The binder, a nanobody, covers one face of a helix, the loop and strand that follow it, and a stretch near the N-terminus of its target, a DUF5678 domain-containing protein from an unclassified Leptolyngbya. All structures and outcomes here are computed predictions, not experimental measurements.

Target sequence: MSVSQERLNYPSAEVLAYMEQQAEEFEKMRSQLVKTHLGQYVWFESGQVLDADKDFEALAIRVCQEDENRPLFIKKVLLQDPHLIVRTPFR

Starting nanobody: QVQLQESGGGLVQAGGSLRLSCAVSGIIFSEAFLYWYRQAPGKQRELVAIITRSGTTKYADSAKGRFTISRDNTKNTVYLQMDNLKPEDTAVYYCNAFYESLKYWGQGTQVTVSS

In silico complex, binder last:
């Protein structure tokens, strides 16, 4: 039995932790980010906005050209994230 | 387990055509941005073409007018039609998918254009 297929293109625990950390850091900075980037998508890493655009597709095109292998945290800057109606543990 | 498998590469004479295919599994294909990159020996990997979720396409200057990227969401496959090929198009061509903030790469397919 080989484990090679699980290692080809599967997010590691390190990648998932990175994304969670960026989400936490984004939240800490939300009040400042809305002063400069309200309504924009930001490529955000460790307290810094690396690139931004109001158009998600335009930003995604640029960001995907930059670094082939690292995780990319992209989030729209709003005063408050849209409210989720229901979160189920099965989804 | 995200997998990208390129096919369709080979040897072709200058002026000829090839169609590359990349079959993708393990993601919701319709939600991905799809890319073709290439890398010639001793050179940096370079973008060739992009197709977005909405079907908008963009091309590198070297490909414009000769290459066409397309996608078939029912077959989870992205294509690169390459026409009027030149020796300088010789490279390994890589499929890439950007999905949920991560980039996923295929292993590449060799294209060789002889004069």
């Amino acid at each position: 039995m080989s484990v090679s297929q699980e290692r080809l293109n599967y997010p590691s625990a390190e990648v998932l932790a990175y994304m969670e950390q960026q989400a936490e850091e984004f939240e800490k900075m939300r009040s400042q980010l809305v002063k400069t980037h309200l309504g924009q998508y930001v490529w955000f890493e460790s307290g810094q906005v690396l690139d931004a655009d109001k158009d998600f597709e335009a930003l995604a095109i640029r960001v995907c050209q930059e670094d082939e292998n690292r995780p990319l945290f992209i989030k729209k800057v709003l005063l408050q994230d849209p409210h989720l109606i229901v979160r189920t543990p099965f989804r | 387990q995200v997998q990208l498998q390129e096919s369709g590469g080979g040897l072709v004479q200058a002026g000829g055509s090839l169609r590359l295919s990349c079959a993708v599994s393990g993601i919701i294909f319709s939600e991905a941005f799809l890319y073709w990159y290439r890398q010639a020996p001793g050179k940096q990997r370079e973008l060739v073409a992009i197709i977005t979720r909405s079907g908008t396409t963009k091309y590198a200057d070297s490909a414009k007018g000769r290459f066409t990227i397309s996608r078939d969401n029912t077959k989870n496959t992205v294509y690169l039609q390459m026409d009027n090929l030149k020796p300088e198009d010789t490279a390994v061509y890589y499929c890439n998918a950007f999905y949920e903030s991560l980039k996923y790469w295929g292993q590449g397919t060799q294209v060789t254009v002889s004069s």

Numbering is sequential along each chain, without an antibody scheme. Each trial alters the parent, the best design so far, and its substitutions are carried forward only if the variant ranks higher.

## Trial 1: Position 58

Lys58 in the binder's CDR2 rests against target Ile61. What does K58H do?

Prediction: The variant ranks higher and becomes the parent. Histidine keeps the Ile61 contact and adds packing and a hydrogen bond with target Gln65, which probably explains the gain.

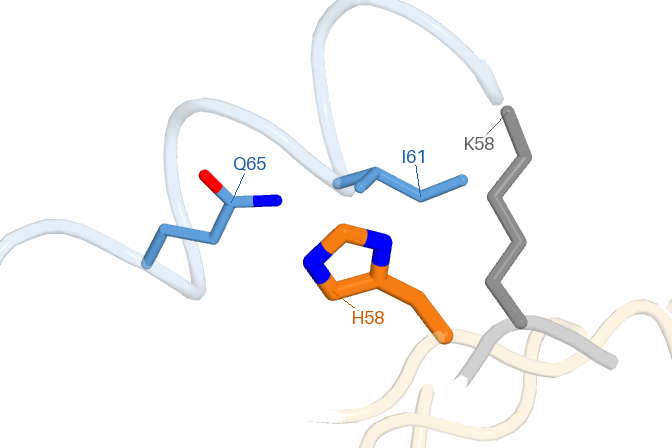
K58H, with the old side chain in gray, the new one in orange, and target Ile61 and Gln65 in blue. The close-ups each come from a single predicted structure, whose polar contacts are dashed; only those that persist from model to model count as bonds in the text.

## Trial 2: Positions 98 and 102

In CDR3, Phe98 contacts target Ala60, Val63, Cys64 and Ile74, while Leu102 meets target Pro11 and Met19. How does F98L/L102R fare?

Prediction: Predicted affinity is about the same. Leu98 loses only Ile74, and Arg102 just grazes target Val15. Leucine may preserve enough hydrophobic contact with the helix.

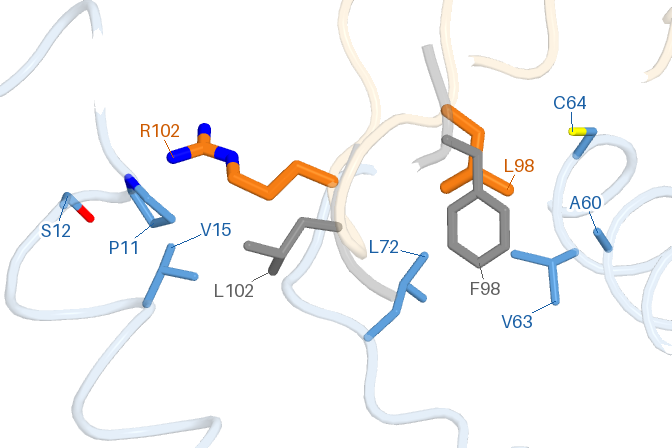
F98L/L102R beside target Pro11, Val15, Ala60, Val63 and Cys64.

## Trial 3: Positions 33 and 53

Phe33 in CDR1 lies against target Phe56, Glu57 and Ala60, and Arg53 in CDR2 also touches Phe56. What follows from F33D/R53T?

Prediction: The variant is predicted to bind worse. It cannot be placed confidently, so its contacts are unknown. Adding a negative charge and removing a positive one near target Glu57 may be unfavorable.

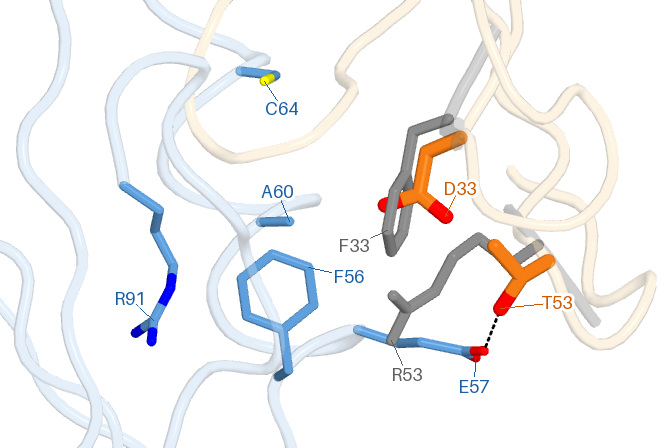
F33D/R53T with target Phe56, Glu57 and Ala60.

## Trial 4: Positions 53 and 101

Binder Arg53 touches target Phe56, while Ser101 in CDR3 only brushes target Met19, Leu72 and Ile74. Where does R53P/S101L rank?

Prediction: It ranks higher, and both substitutions are kept. Pro53 meets target Glu57 and Leu101 settles against Ile74, although binder Phe98 loses Ile74 and binder Leu102 loses Met19. Leucine plausibly suits this hydrophobic patch, but either change could contribute.

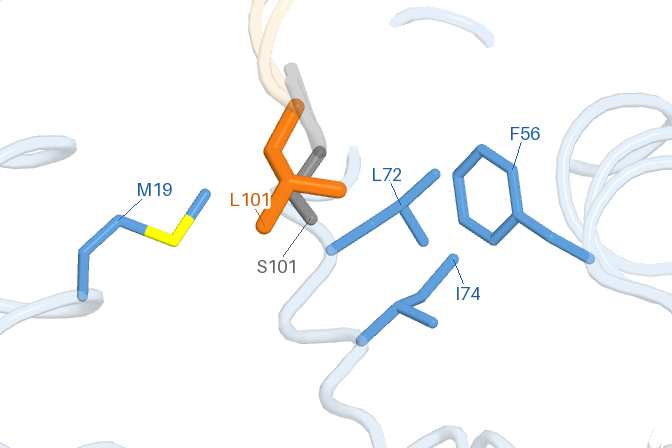
S101L among target Met19, Phe56, Leu72 and Ile74.

## Trial 5: Positions 33 and 102

Binder Phe33 covers target Phe56, Glu57 and Ala60, and binder Leu102 sits on target Pro11. What is the effect of F33Q/L102P?

Prediction: By the model, the variant is far less likely to bind. No reliable arrangement emerges. Glutamine may sacrifice hydrophobic packing, and proline may distort CDR3.

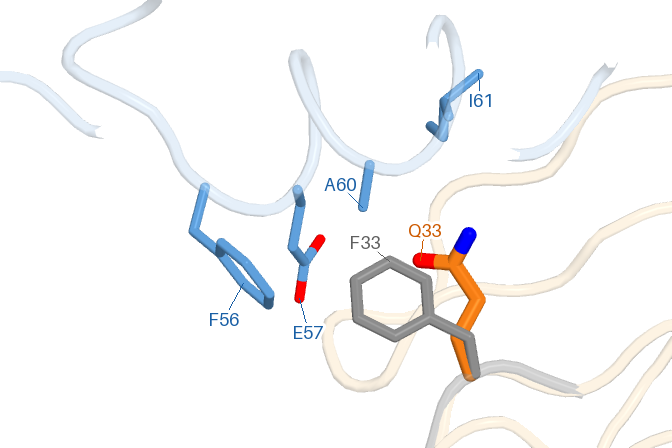
F33Q, with the variant overlaid on the parent's pose, near target Phe56, Glu57, Ala60 and Ile61.

## Trial 6: Positions 50 and 104

Ile50 in CDR2 lightly touches target Ile61 and Gln65, and Tyr104 in CDR3 leans on target Asn9. How does I50N/Y104R compare?

Prediction: Predicted affinity is far lower. Asn50 makes no lasting contact, Arg104 skims target Leu8 and Asn9, and binder His58 loses its packing against Gln65. Ile50 may have supported that histidine, though the two substitutions cannot be separated.

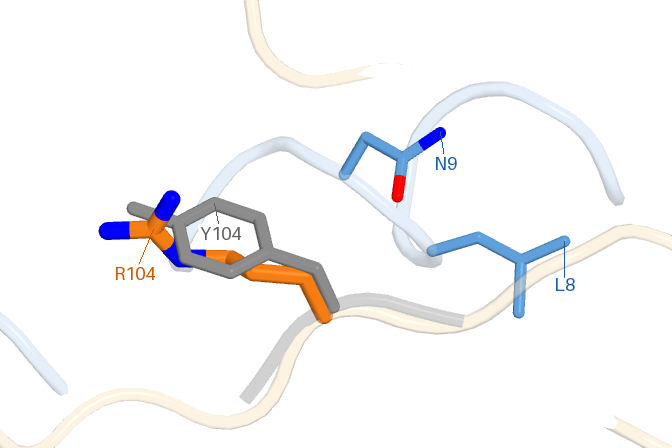
Y104R beside target Leu8 and Asn9.

## Trial 7: Positions 35 and 55

Tyr35 in CDR1 contacts target Cys64, whereas Gly55 in CDR2 has no consistent partner. What does Y35M/G55L do?

Prediction: The variant is expected to be a stronger binder and becomes the parent. Met35 still meets Cys64, and Leu55 gains no stable contact. Flexible, nonpolar methionine may fit the cysteine better, but the contacts do not explain the gain.

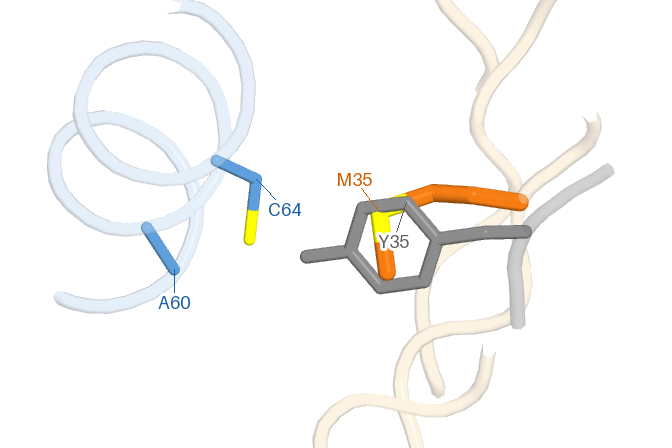
Y35M beside target Ala60 and Cys64.

## Trial 8: Position 57

Thr57 in CDR2 makes no sustained contact with the target. Does T57I matter?

Prediction: The ranking is essentially unchanged. Isoleucine does not engage the target either, which probably explains why.

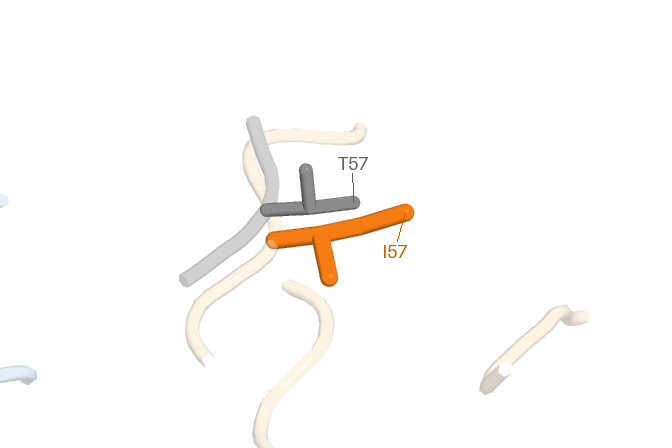
T57I, with no target residue near enough to draw.

## Trial 9: Position 101

Binder Leu101 rests on target Ile74. What happens with L101V?

Prediction: The variant is predicted to bind worse. The binder shifts, and Val101 touches target Met19 and forms a backbone hydrogen bond with target Leu72. Binder Lys103 loses its bond to the backbone of target Glu68. Valine may be too short to reach Ile74 as leucine does.

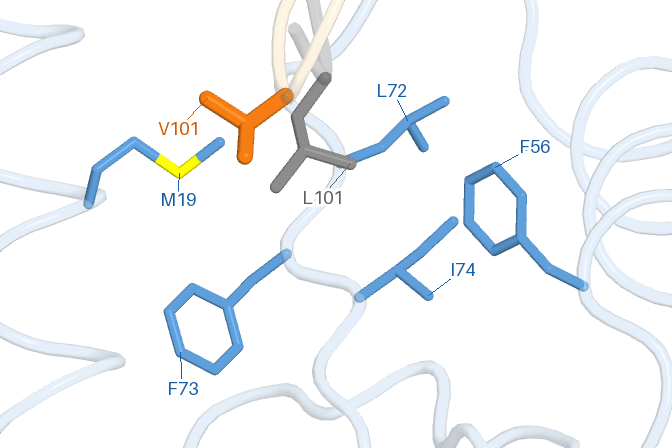
L101V among target Met19, Leu72 and Ile74.

## Trial 10: Position 54

Ser54 in CDR2 hydrogen-bonds to target Glu57 through both backbone and side chain. How does S54W fare?

Prediction: It ranks lower. Tryptophan lies against Glu57 but makes neither bond. New contacts elsewhere, including a bond from binder Thr56 to Glu57, apparently cannot replace a small hydroxyl beside the carboxylate.

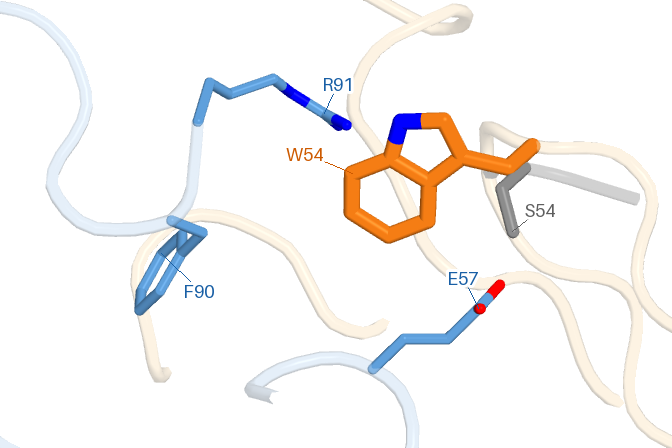
S54W with target Glu57, Phe90 and Arg91.

## Trial 11: Positions 102 and 104

Binder Leu102 and Tyr104 contact target Pro11 and Asn9, respectively. What comes of L102P/Y104R?

Prediction: A far weaker binder is expected. The pose moves, neither new residue holds a contact, and the salt bridge from binder Arg45 to target Glu68 disappears. Proline may reshape CDR3, but each substitution also appeared in an earlier low-ranking pair, so either could be responsible.

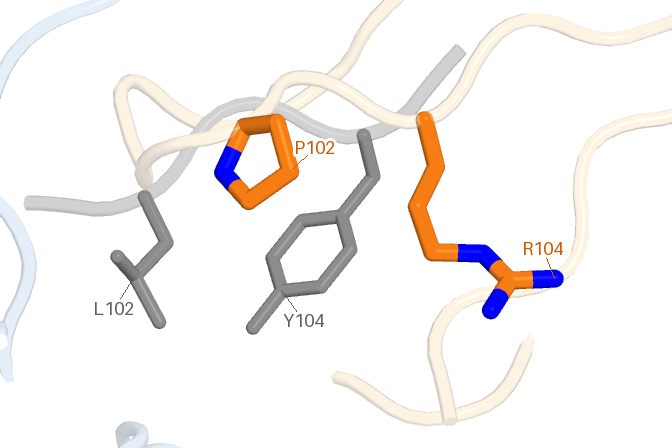
L102P/Y104R, with the parent overlaid on the new pose and no target residue near enough to draw.

## Trial 12: Position 33

Binder Phe33 touches target Phe56, Glu57 and Ala60. What does F33M change?

Prediction: The variant ranks about level with the parent. Met33 keeps Ala60 and trades the other two for target Cys64, suggesting that hydrophobic bulk can serve here without an aromatic ring.

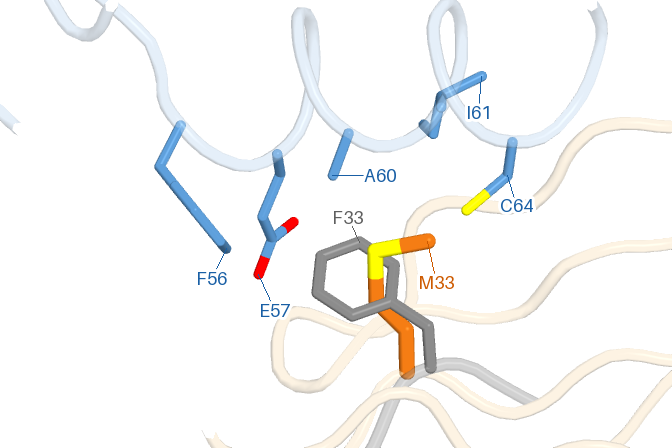
F33M with target Phe56, Glu57, Ala60 and Cys64.

## Trial 13: Position 52

Thr52 in CDR2 hydrogen-bonds to target Glu57 and nestles against both it and target Ile61. Where does T52N lead?

Prediction: Predicted affinity is lower. Asn52 keeps the same contacts, so they do not explain the drop. Binder Gln1 loses a hydrogen bond to target Tyr10, but that also happened with the neutral T57I.

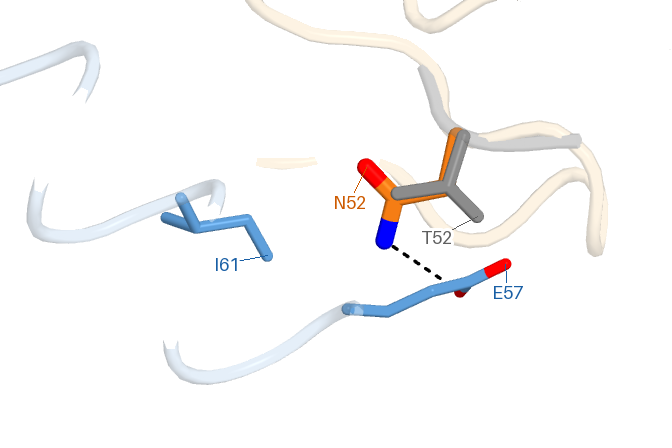
T52N beside target Glu57 and Ile61.

## Trial 14: Positions 56 and 101

Thr56 in CDR2 grazes target Glu57 and Ile61, while binder Leu101 contacts target Ile74. How does T56S/L101S compare?

Prediction: The model finds it less likely to bind. Ser56 brushes Glu57, and Ser101 scarcely reaches target Met19, Leu72 and Ile74. Although binder Phe98 regains Ile74, losing leucine's packing is a likely cause, in line with trial 4.

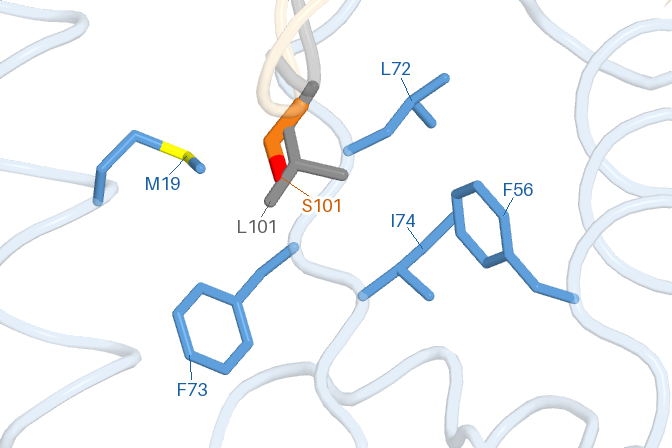
L101S among target Met19, Leu72 and Ile74.

## Trial 15: Positions 53 and 98

In this parent, binder Pro53 only skims target Glu57, and binder Phe98 lies against target Cys64 and Leu72. What does P53H/F98I do?

Prediction: It ranks far lower. His53 presses against Glu57, while Ile98 hardly reaches either partner. Binder Thr52 loses target Ile61, and binder Ser54 loses its backbone bond to Glu57. Histidine may disturb CDR2, or beta-branched isoleucine may fit poorly where leucine was tolerated.

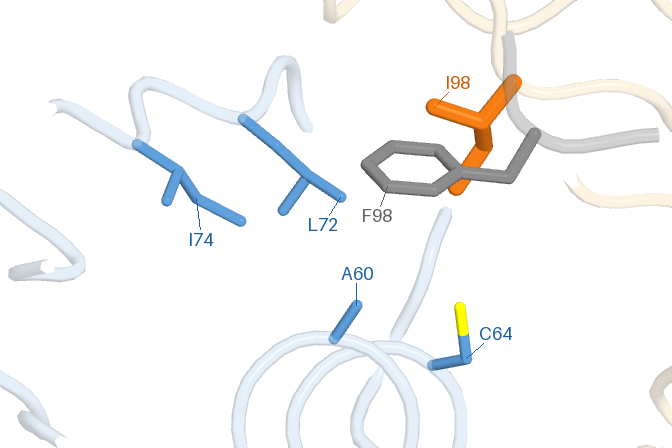
F98I with target Ala60, Cys64, Leu72 and Ile74.

## Trial 16: Position 104

Binder Tyr104 leans on target Asn9. What is the effect of Y104N?

Prediction: The variant is predicted to bind about as well as the parent. Asn104 has no persistent contact, so the tyrosine's packing seems dispensable. The drops with Y104R therefore probably reflect arginine itself or the accompanying substitutions.

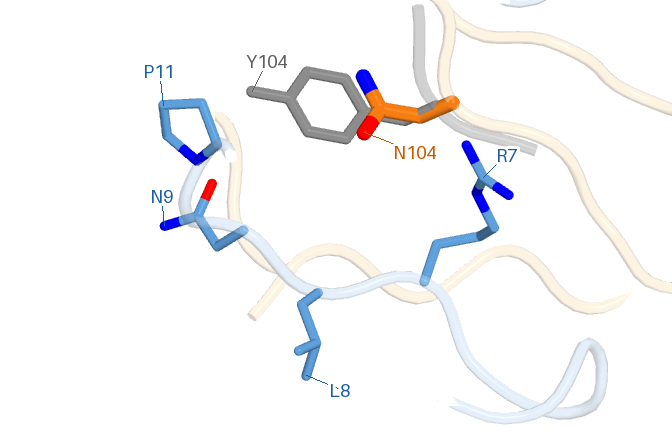
Y104N near target Arg7, Leu8, Asn9 and Pro11.

## Trial 17: Position 101

Binder Leu101 sits against target Ile74. How does L101Y fare?

Prediction: It is expected to be a weaker binder. Tyr101 reaches target Phe56 as well as Ile74, but binder Tyr37 loses its packing and binder Arg45 its salt bridge with target Glu68. The larger ring may be accommodated at the expense of these framework contacts.

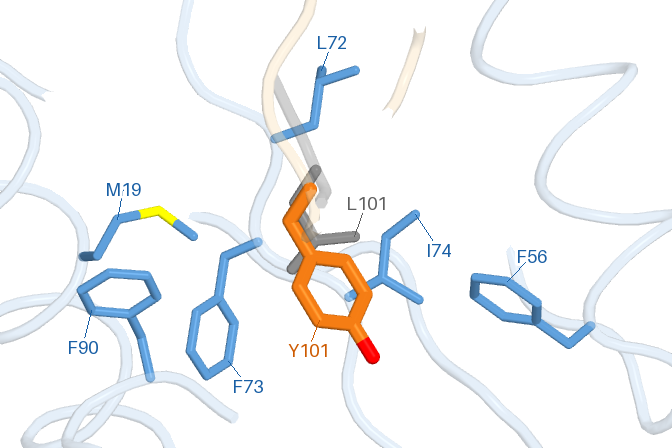
L101Y among target Met19, Phe56, Leu72 and Ile74.

## Trial 18: Positions 52 and 56

Binder Thr52 bonds to target Glu57 and contacts target Ile61, while binder Thr56 brushes both. What follows from T52R/T56M?

Prediction: The variant is predicted to bind far worse. Its placement is too uncertain to assign contacts. Arginine may be too long for this site despite its complementary charge, though methionine could also contribute.

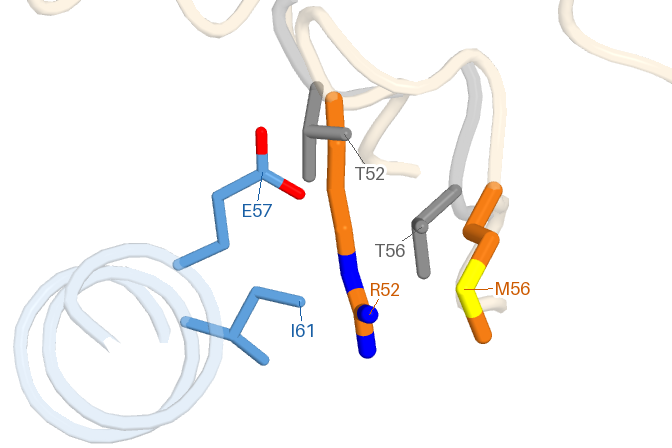
T52R/T56M with target Glu57 and Ile61.

## What this target wants

The best design comes from trial 7 and carries Y35M/R53P/G55L/K58H/S101L. It ranks far higher than the start, and its predicted interface is moderately confident.

Final nanobody: QVQLQESGGGLVQAGGSLRLSCAVSGIIFSEAFLMWYRQAPGKQRELVAIITPSLTTHYADSAKGRFTISRDNTKNTVYLQMDNLKPEDTAVYYCNAFYELLKYWGQGTQVTVSS

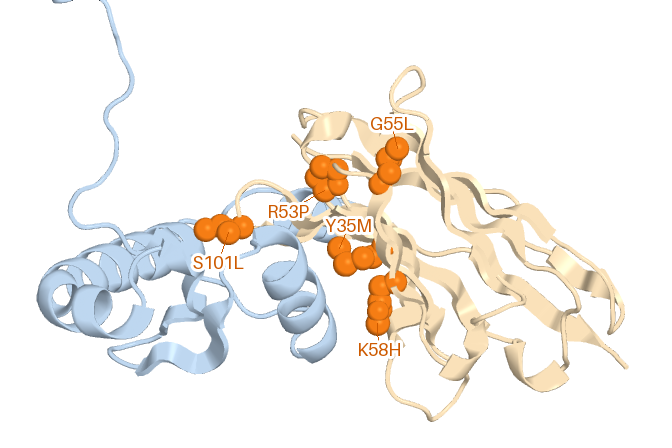
The final complex, with the target in pale blue, the binder in pale orange, and side chains that differ from the start as orange spheres.

Along the target helix, the predictions favor small hydroxyl residues, binder Thr52 and Ser54, bonding to target Glu57, and binder His58 spanning target Ile61 and Gln65. Hydrophobic side chains suit the surface around target Ala60 and Cys64: phenylalanine or methionine at binder position 33, phenylalanine or leucine at 98, and methionine at 35, although 35 and 98 were changed only in pairs.

Beyond the helix, leucine at binder position 101, against target Ile74, ranks above both valine and tyrosine. Binder Tyr37, Arg45, Lys103 and Trp105 gather around target Glu68 and look worth preserving, though none was varied.

The predictions disfavor tryptophan at binder position 54 and asparagine at 52. Evidence from pairs alone also cautions against polar residues at 33, 50 and 101, arginine at 52 and 104, histidine at 53 with isoleucine at 98, and proline at 102.